Biochemist: The target is a symmetrical bis(5'-nucleosyl)-tetraphosphatase from Eubacteriales: MSEQKLMKLVEQRLSAKRAHHVICVWEQALKMAARFGEDPKKTGTAALLHDITKEVPLDEQLKMLQKFGIINDNVILKSPSLYHAITGALYAERELGITDADILAAVRYHTTARAGMSRLEQIIYLADAVSADRTYKQVEKFRRLAMEDLDLCMLEMLKHSIRYLVKDECLLPADTLQAYNQYCEMDHQKGR

The starting design is a 64-residue minibinder: DDDDDDDGPFGRRNQARLRRRLDAGLIRRLHSLRQQMKTASGAERRELRREAAIVQSNLRVLRS

Predicted complex (target, then binder):
């Protein structure tokens, strides 16, 4: 599917504000793909699609998730902000005919992360966190790290995310915890 | 208003707001299903009842 068609789809399905965010993520992801040797076509596709279902009504997203038997976890059901990664991957596969498992996983796990992330998955997760439209206090630190070391950036980002979830007394998705444990163990083996 | 982008991808200040929005949507769906059941017959009514039970189950989990 061409990049022009994907950009038009983004404009058609998303508000101007959300479409701008998607373009910021797309630009950041392509810079990271060039830095780390990832396929720019795969990267652009995943970035442009990562939020494609974000503005679908939440009850419609929940119905879709339950129809396909994807939610077996009350943590996900009680966390509506996570729905669009799952429904977005379903939309990309079923409506757009995308068969690349790496692209689908990059969309699917861009909110929670997971253990065993590919390079493309790491790039999309991190690009979403550090895109040019982001303004949180630590964002410049993470932008520099995202261009230097994907594994370390993933570990530091997961630590930051888990701190915020705990601080706000939010439910902690199992995939996020499993990702953190994996990156933490990898860091210990490096002797950091 | 974006729930996972307001202050960055970490803090979820909007989870409570999103849960309330979802709850309201599920309530509207439940009321619609109940209205449709008033005029439905046989197999159609049974399917509507099944869908309503799913919506009620979702509401129970969401509110727990």
């Amino acid at each position: 599917m061409s990049e022009q068609k994907l950009m038009k789809l983004v404009e058609q399905r998303l508000s101007a504000k959300r479409a701008h965010h998607v373009i910021c993520v797309w630009e950041q992801a392509l810079k990271m793909a060039a830095r780390f040797g990832e396929d720019p076509k795969k990267t652009g596709t995943a970035a442009l699609l990562h939020d494609i279902t974000k503005e679908v009504p939440l009850d419609e997203q929940l119905k879709m998730l339950q129809k396909f038997g994807i939610i077996n976890d009350n943590v996900i059901l009680k966390s509506p902000s996570l729905y669009h990664a799952i429904t977005g991957a379903l939309y990309a596969e079923r409506e757009l005919g995308i068969t690349d498992a790496d692209i689908l996983a990059a969309v699917r796990y861009h909110t929670t992360a997971r253990a065993g992330m590919s390079r493309l998955e790491q790039i999309i997760y991190l690009a979403d966190a550090v895109s040019a439209d982001r303004t949180y206090k630590q964002v410049e630190k993470f932008r520099r790290l995202a261009m230097e070391d994907l594994d370390l950036c993933m570990l530091e980002m997961l630590k930051h995310s888990i701190r915020y979830l705990v601080k706000d007394e939010c439910l902690l998705p199992a995939d996020t915890l499993q990702a953190y444990n994996q990156y933490c163990e990898m860091d210990h083996q490096k002797g950091r | 208003d974006d729930d996972d982008d307001d202050d960055g991808p970490f803090g979820r200040r909007n989870q409570a707001r999103l849960r309330r929005r979802l709850d309201a949507g599920l309530i509207r769906r439940l009321h619609s299903l109940r209205q449709q059941m008033k005029t439905a017959s046989g197999a159609e009514r049974r399917e509507l009842r099944r869908e309503a039970a799913i919506v009620q189950s979702n509401l129970r989990v969401l509110r727990s």

How does it sit?

Structural biologist: Every structure and outcome here is computed, not measured. The binder's first helix puts Pro9 against target Ala129 and Tyr136, and Phe10 near target Met157 and Tyr164. Its second lays Leu18, Leu22 and Leu26 across target Leu58, Leu62, Pro80 and Tyr83. Its third reaches target Lys63, Gln66 and Lys78. Each design modifies the best binder so far, the parent.

Biochemist: True or false: p.Asp3Gln, p.Asp4Gln and p.Leu22Ile together change binding very little.

Structural biologist: False; predicted binding deteriorates sharply, and no reliable pose emerges. Neither aspartate had a steady contact, whereas Leu22 nestled among target Leu58, Asp59, Leu62 and Tyr83. Isoleucine, branching nearer the backbone, may fit badly there.

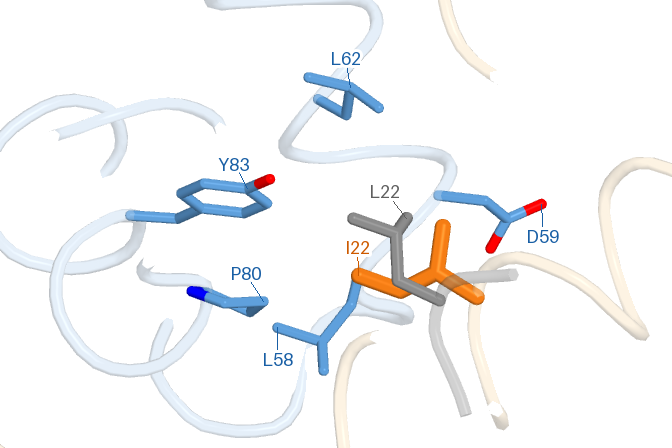
Substitution p.Leu22Ile near target Leu58, Leu62 and Tyr83, with the old side chain gray, the new orange and target residues blue. Here and below, any dashes link polar atoms that lie close in one sampled model; the discussion ignores those that don't recur across predictions.

Biochemist: Do p.Asp3Gly and p.Asn58Asp weaken binding?

Structural biologist: No, predicted binding looks unaffected, so the parent stays. Position 3 still has no steady partner. Asp58, shaped like asparagine, still rests on target Leu62 and hydrogen-bonds to target Gln66.

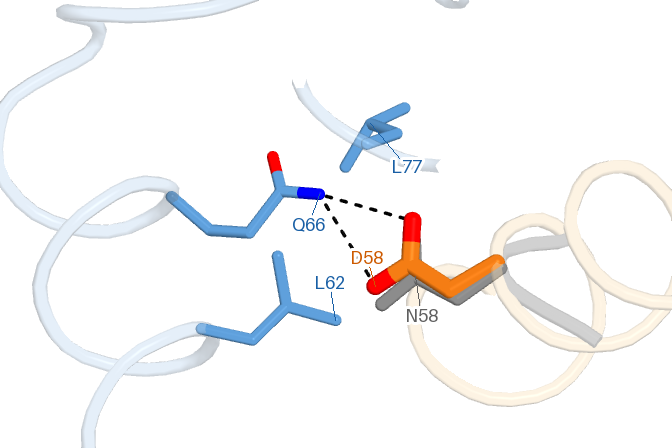
Substitution p.Asn58Asp with target Leu62, Gln66 and Leu77.

Biochemist: Would a design with p.Asp4Asn, p.Asp6Phe and p.Pro9Glu be expected to beat the parent?

Structural biologist: Most likely, yes, and it becomes the parent. Position 4 stays free, but the previously idle position 6 now packs against target Ala129, Arg134, Tyr136 and Met157. The pose shifts, and Glu9 replaces proline's packing with salt bridges to target Arg18 and Arg134 and a backbone hydrogen bond to target Ser81. Ring burial and charge pairing could both contribute.

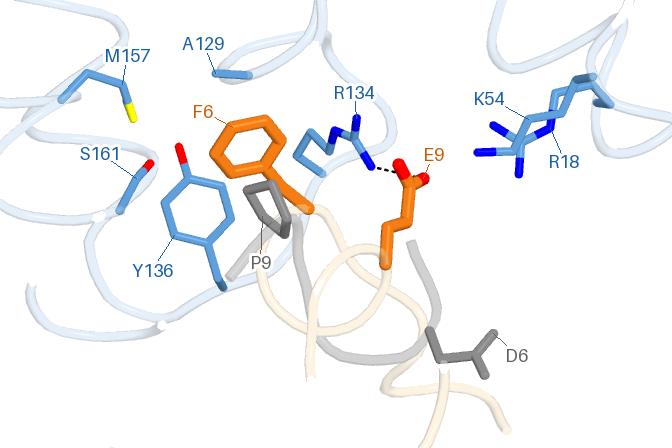
Substitutions p.Pro9Glu and p.Asp6Phe, the old binder overlaid on the new pose, with target Arg18, Arg134, Tyr136 and Met157.

Biochemist: Classify the effect of p.Phe6Met, p.Arg21Glu and p.Leu26Val on binding.

Structural biologist: Decreased, the prediction says. Met6 retains most of the ring's partners but misses target Met157. The shorter Val26 only grazes target Leu62, where leucine packed. Position 21 just brushes target Leu58 either way, so lost packing seems the likelier cause.

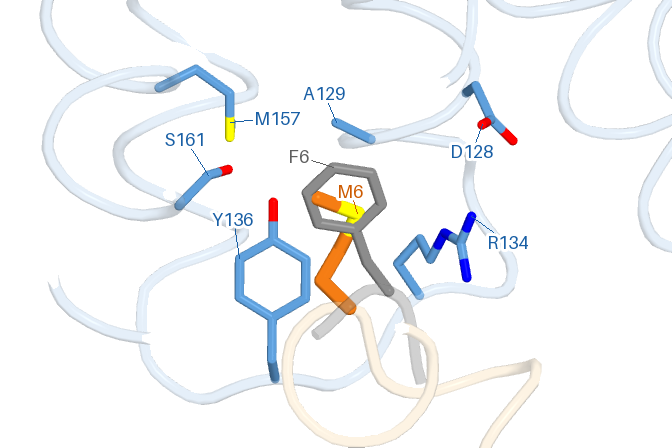
Substitution p.Phe6Met with target Ala129, Arg134, Tyr136 and Met157.

Biochemist: How do p.Arg19Trp and p.Leu22Met alter recognition of the target?

Structural biologist: Predicted recognition worsens greatly. Arg19 hydrogen-bonded to the backbone of target Lys78 and lay against target Pro80; tryptophan loses the bond and hardly meets the proline. Met22 trades target Leu62 for Pro80. Either change could loosen the second helix.

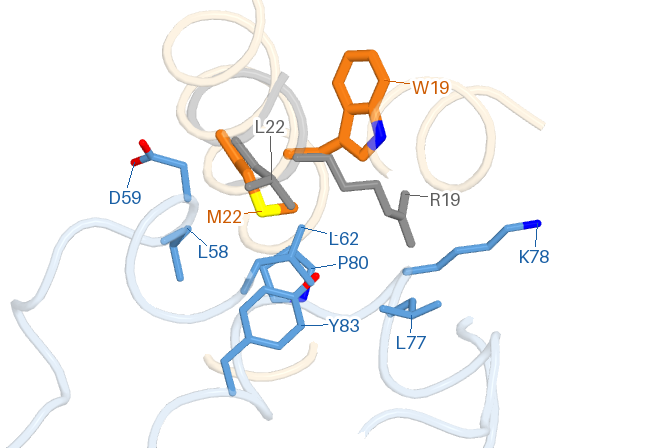
Substitutions p.Leu22Met and p.Arg19Trp with target Leu62, Lys78 and Pro80.

Biochemist: True or false: p.Glu9Asp and p.Leu18Val make little difference.

Structural biologist: False; modelled binding falls steeply. Both side chains shorten. Asp9 pairs with target Lys54 instead of Arg18 and Arg134, while Val18 keeps target Pro80 but loses Leu58 and Ser81. Reach may matter at both positions.

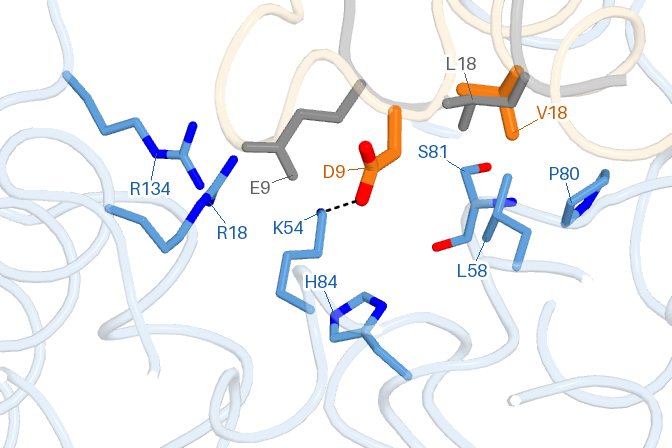
Substitutions p.Glu9Asp and p.Leu18Val with target Arg18, Lys54, Leu58, Pro80 and Arg134.

Biochemist: Do p.Arg13Lys and p.Leu26Val weaken binding?

Structural biologist: Yes, in the prediction they do. Position 13 stays positive and only skims target Asp168, while Val26 again pulls back from target Leu62. Valine's recurrence in designs predicted to be weaker suggests it is too short here.

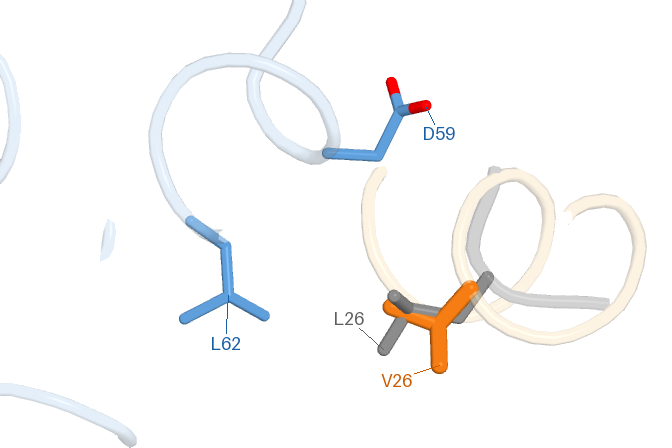
Substitution p.Leu26Val with target Asp59 and Leu62.

Biochemist: If built, would a design with p.Phe6Asp and p.Leu22His outperform the parent?

Structural biologist: Probably not; it is expected to fall far short, with no dependable pose. The ring against target Tyr136 and Met157 disappears, and polar histidine replaces leucine beside target Leu58 and Leu62. The starting design docked with Asp6, which casts suspicion on His22.

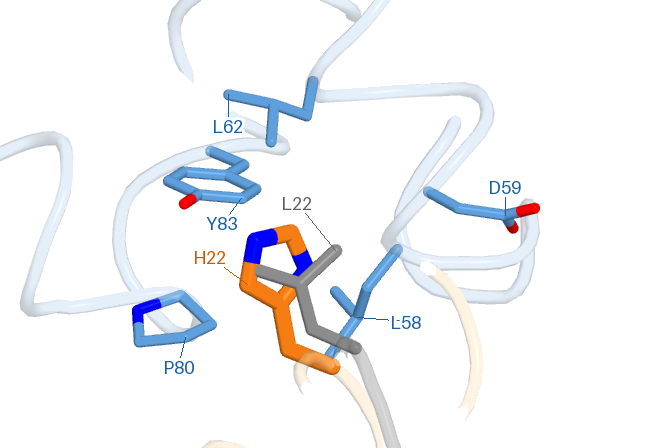
Substitution p.Leu22His with target Leu58, Leu62 and Tyr83.

Biochemist: With p.Arg13Asn, p.Arg29Lys and p.Asn58Leu, is binding increased, decreased or unchanged?

Structural biologist: Greatly decreased, as computed. Asn13 loses a marginal touch on target Asp168, and Lys29 keeps a positive charge near target Lys63. Leu58 of the binder still meets target Leu62 but cannot hydrogen-bond to target Gln66. Since aspartate kept that bond and was tolerated, it may matter.

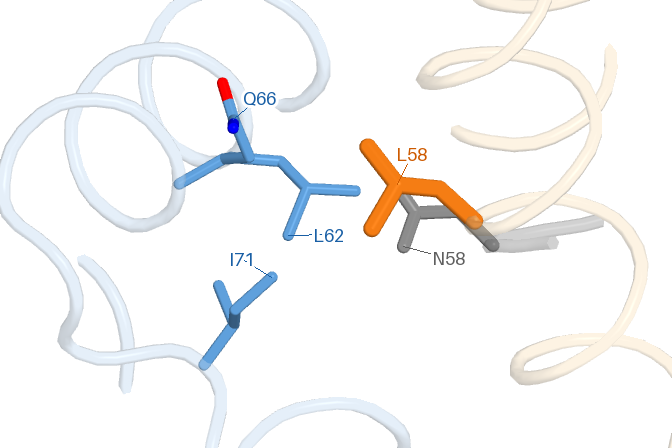
Substitution p.Asn58Leu with target Leu62, Gln66 and Ile71.

Biochemist: What do p.Asp5Glu, p.Phe6Ala and p.Arg19Phe do to recognition?

Structural biologist: It becomes much worse in the model. Asp5 hydrogen-bonded to the backbone of target Thr135 and Tyr136; Glu5 bonds only to Thr135. Little Ala6 retains just Tyr136 of the ring's partners. Phe19 packs against target Lys78 and Pro80 but cannot donate arginine's hydrogen bond. The blame can't be divided.

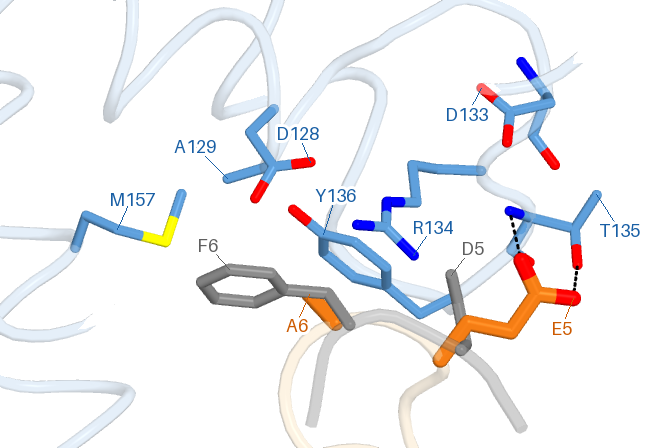
Substitutions p.Phe6Ala and p.Asp5Glu with target Arg134, Thr135, Tyr136 and Met157.

Biochemist: True or false: p.Leu18Ser, p.Val61Ile and p.Leu62Ala leave binding much as it is.

Structural biologist: False; it is predicted to deteriorate badly. Ser18, like valine, fails to reach target Leu58. Ile61 keeps target Leu77 but loses Asn74 and Lys78, and binder Ala62 gives up only glancing contacts. Poorer packing at 18 and 61 is a plausible cause.

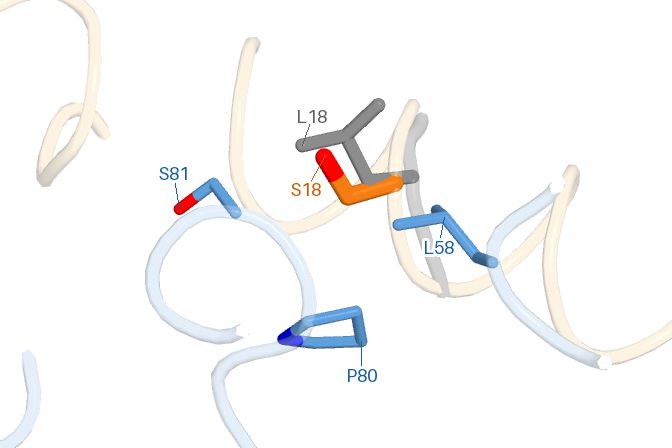
Substitution p.Leu18Ser with target Leu58, Pro80 and Ser81.

Biochemist: Is binding weakened by p.Phe10Thr and p.Leu26Tyr?

Structural biologist: Yes, severely, by prediction. Since the pose shifted, Phe10 has sat against target Ser81, Leu82 and Thr111; threonine seems too small to fill that space. Tyr26 still meets target Leu62, but its bulk may disturb the third helix, where Glu51 loses its salt bridge to target Lys63.

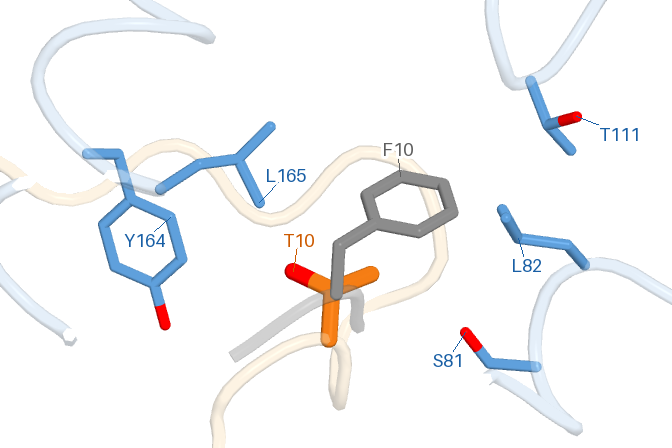
Substitution p.Phe10Thr with target Ser81, Leu82 and Thr111.

Biochemist: Would a design with p.Asp7Leu and p.Arg21Glu be predicted to outdo the parent?

Structural biologist: Yes, predicted binding improves, and both substitutions carry forward in the new parent. Leu7 gives up aspartate's hydrogen bond to target His160 but packs against target His160, Ser161 and Tyr164, where the two rings should suit a nonpolar neighbour. Glu21 remains peripheral, so leucine is the likelier contributor, though it isn't tested alone.

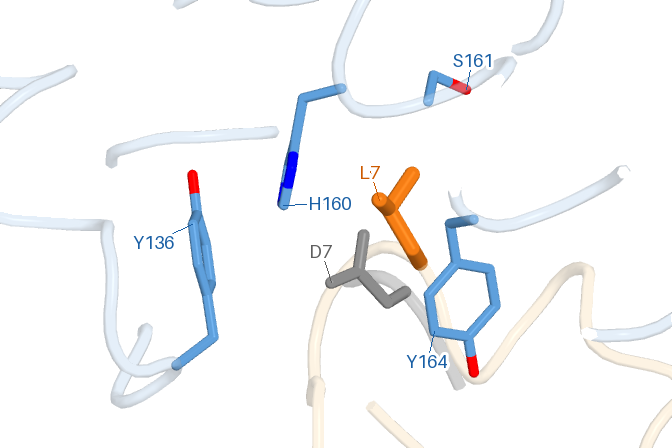
Substitution p.Asp7Leu with target His160, Ser161 and Tyr164.

Biochemist: How would you classify binding with p.Asp2Ile, p.Gln15His and p.Leu26Tyr?

Structural biologist: Sharply decreased, computationally. Ile2 escapes the like charge of target Asp168 and makes a backbone bond to target Tyr164. His15 still hydrogen-bonds to target Ser81, but loses glutamine's bond to that residue's backbone. Tyr26 touches target Asp59 and Leu62, yet again accompanies a large drop, perhaps through crowding.

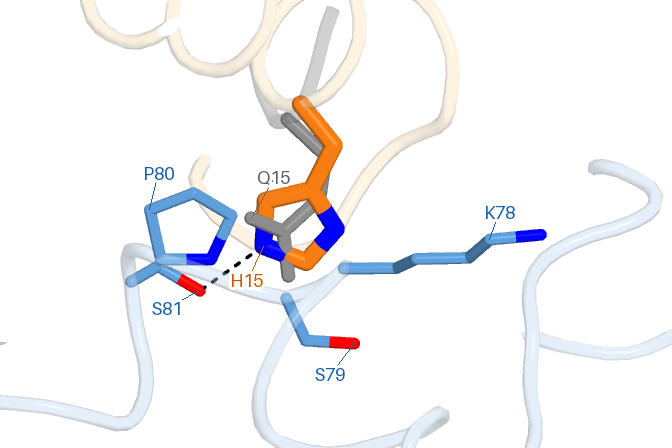
Substitution p.Gln15His with target Ser79, Pro80 and Ser81.

Biochemist: How is recognition affected by p.Asp5Glu and p.Ile54Thr?

Structural biologist: Predicted recognition is essentially unchanged, and the parent stays. Glu5 keeps the hydrogen bonds to target Thr135 and Tyr136, while position 54 only skims target Gln66 either way. That suggests the earlier Glu5 design suffered mainly from Ala6 or Phe19.

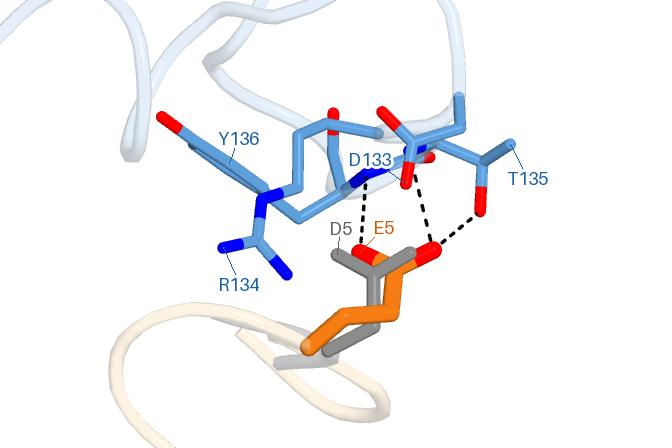
Substitution p.Asp5Glu with target Arg134, Thr135 and Tyr136.

Biochemist: True or false: p.Asp2Glu and p.Ile54Thr scarcely change binding.

Structural biologist: True, as modelled, so neither is kept. Glu2 moves away from target Asp168 and brushes target Tyr164, and Thr54 remains marginal. Both positions appear to contribute little.

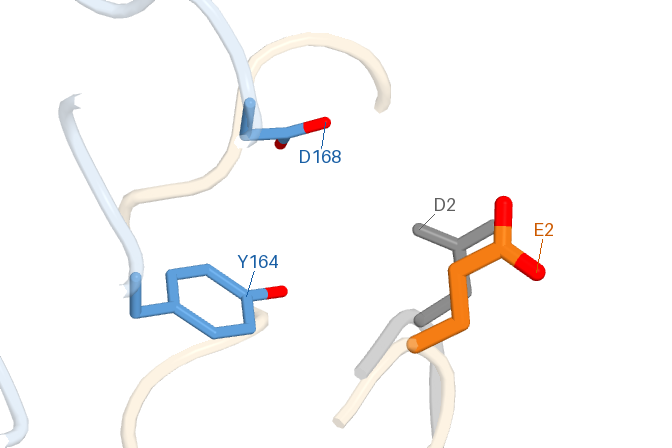
Substitution p.Asp2Glu with target Tyr164 and Asp168.

Biochemist: Do p.Asp5Glu and p.Phe10Met weaken binding?

Structural biologist: No, expected binding is about level, and the parent stays. Glu5 again holds target Thr135 and Tyr136. Met10 keeps target Leu82 and exchanges Thr111 for Leu165, so a long nonpolar chain can apparently replace the ring.

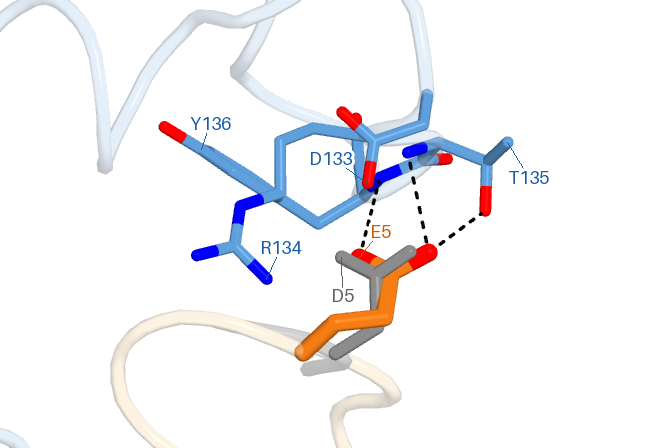
Substitution p.Asp5Glu with target Asp133, Arg134, Thr135 and Tyr136.

Biochemist: Which design is best overall?

Structural biologist: The one carrying p.Asp4Asn, p.Asp6Phe, p.Asp7Leu, p.Pro9Glu and p.Arg21Glu, with a confidently modelled interface and better predicted binding than the start: DDDNDFLGEFGRRNQARLRRELDAGLIRRLHSLRQQMKTASGAERRELRREAAIVQSNLRVLRS

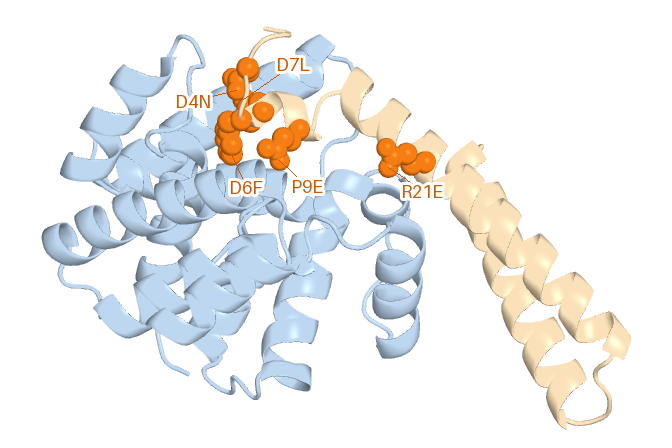
The final complex, with the target pale blue, the binder pale orange and side chains that differ from the start as orange spheres.

Biochemist: What does this target want from a binder?

Structural biologist: With the caveat that substitutions always come in groups, the predictions favor two nonpolar patches supported by polar contacts. In one, binder Phe6 meets target Tyr136 and Met157, Leu7 meets target His160 and Tyr164, and phenylalanine or methionine at 10 meets target Leu82. In the other, leucines at 18, 22 and 26 cover target Leu58, Leu62, Pro80 and Tyr83.

Around them, the predictions favor an acid at 5 for target Thr135, Glu9 for target Arg18 and its basic neighbours, Gln15 for target Ser81, Arg19 for the backbone of target Lys78, and asparagine or aspartate at 58 for target Gln66. Binder positions 3 and 54 look tolerant. Avoid shrinking the packed side chains, reshaping the second helix's leucines, or trading the hydrogen bonds at 19 and 58 for hydrophobic bulk.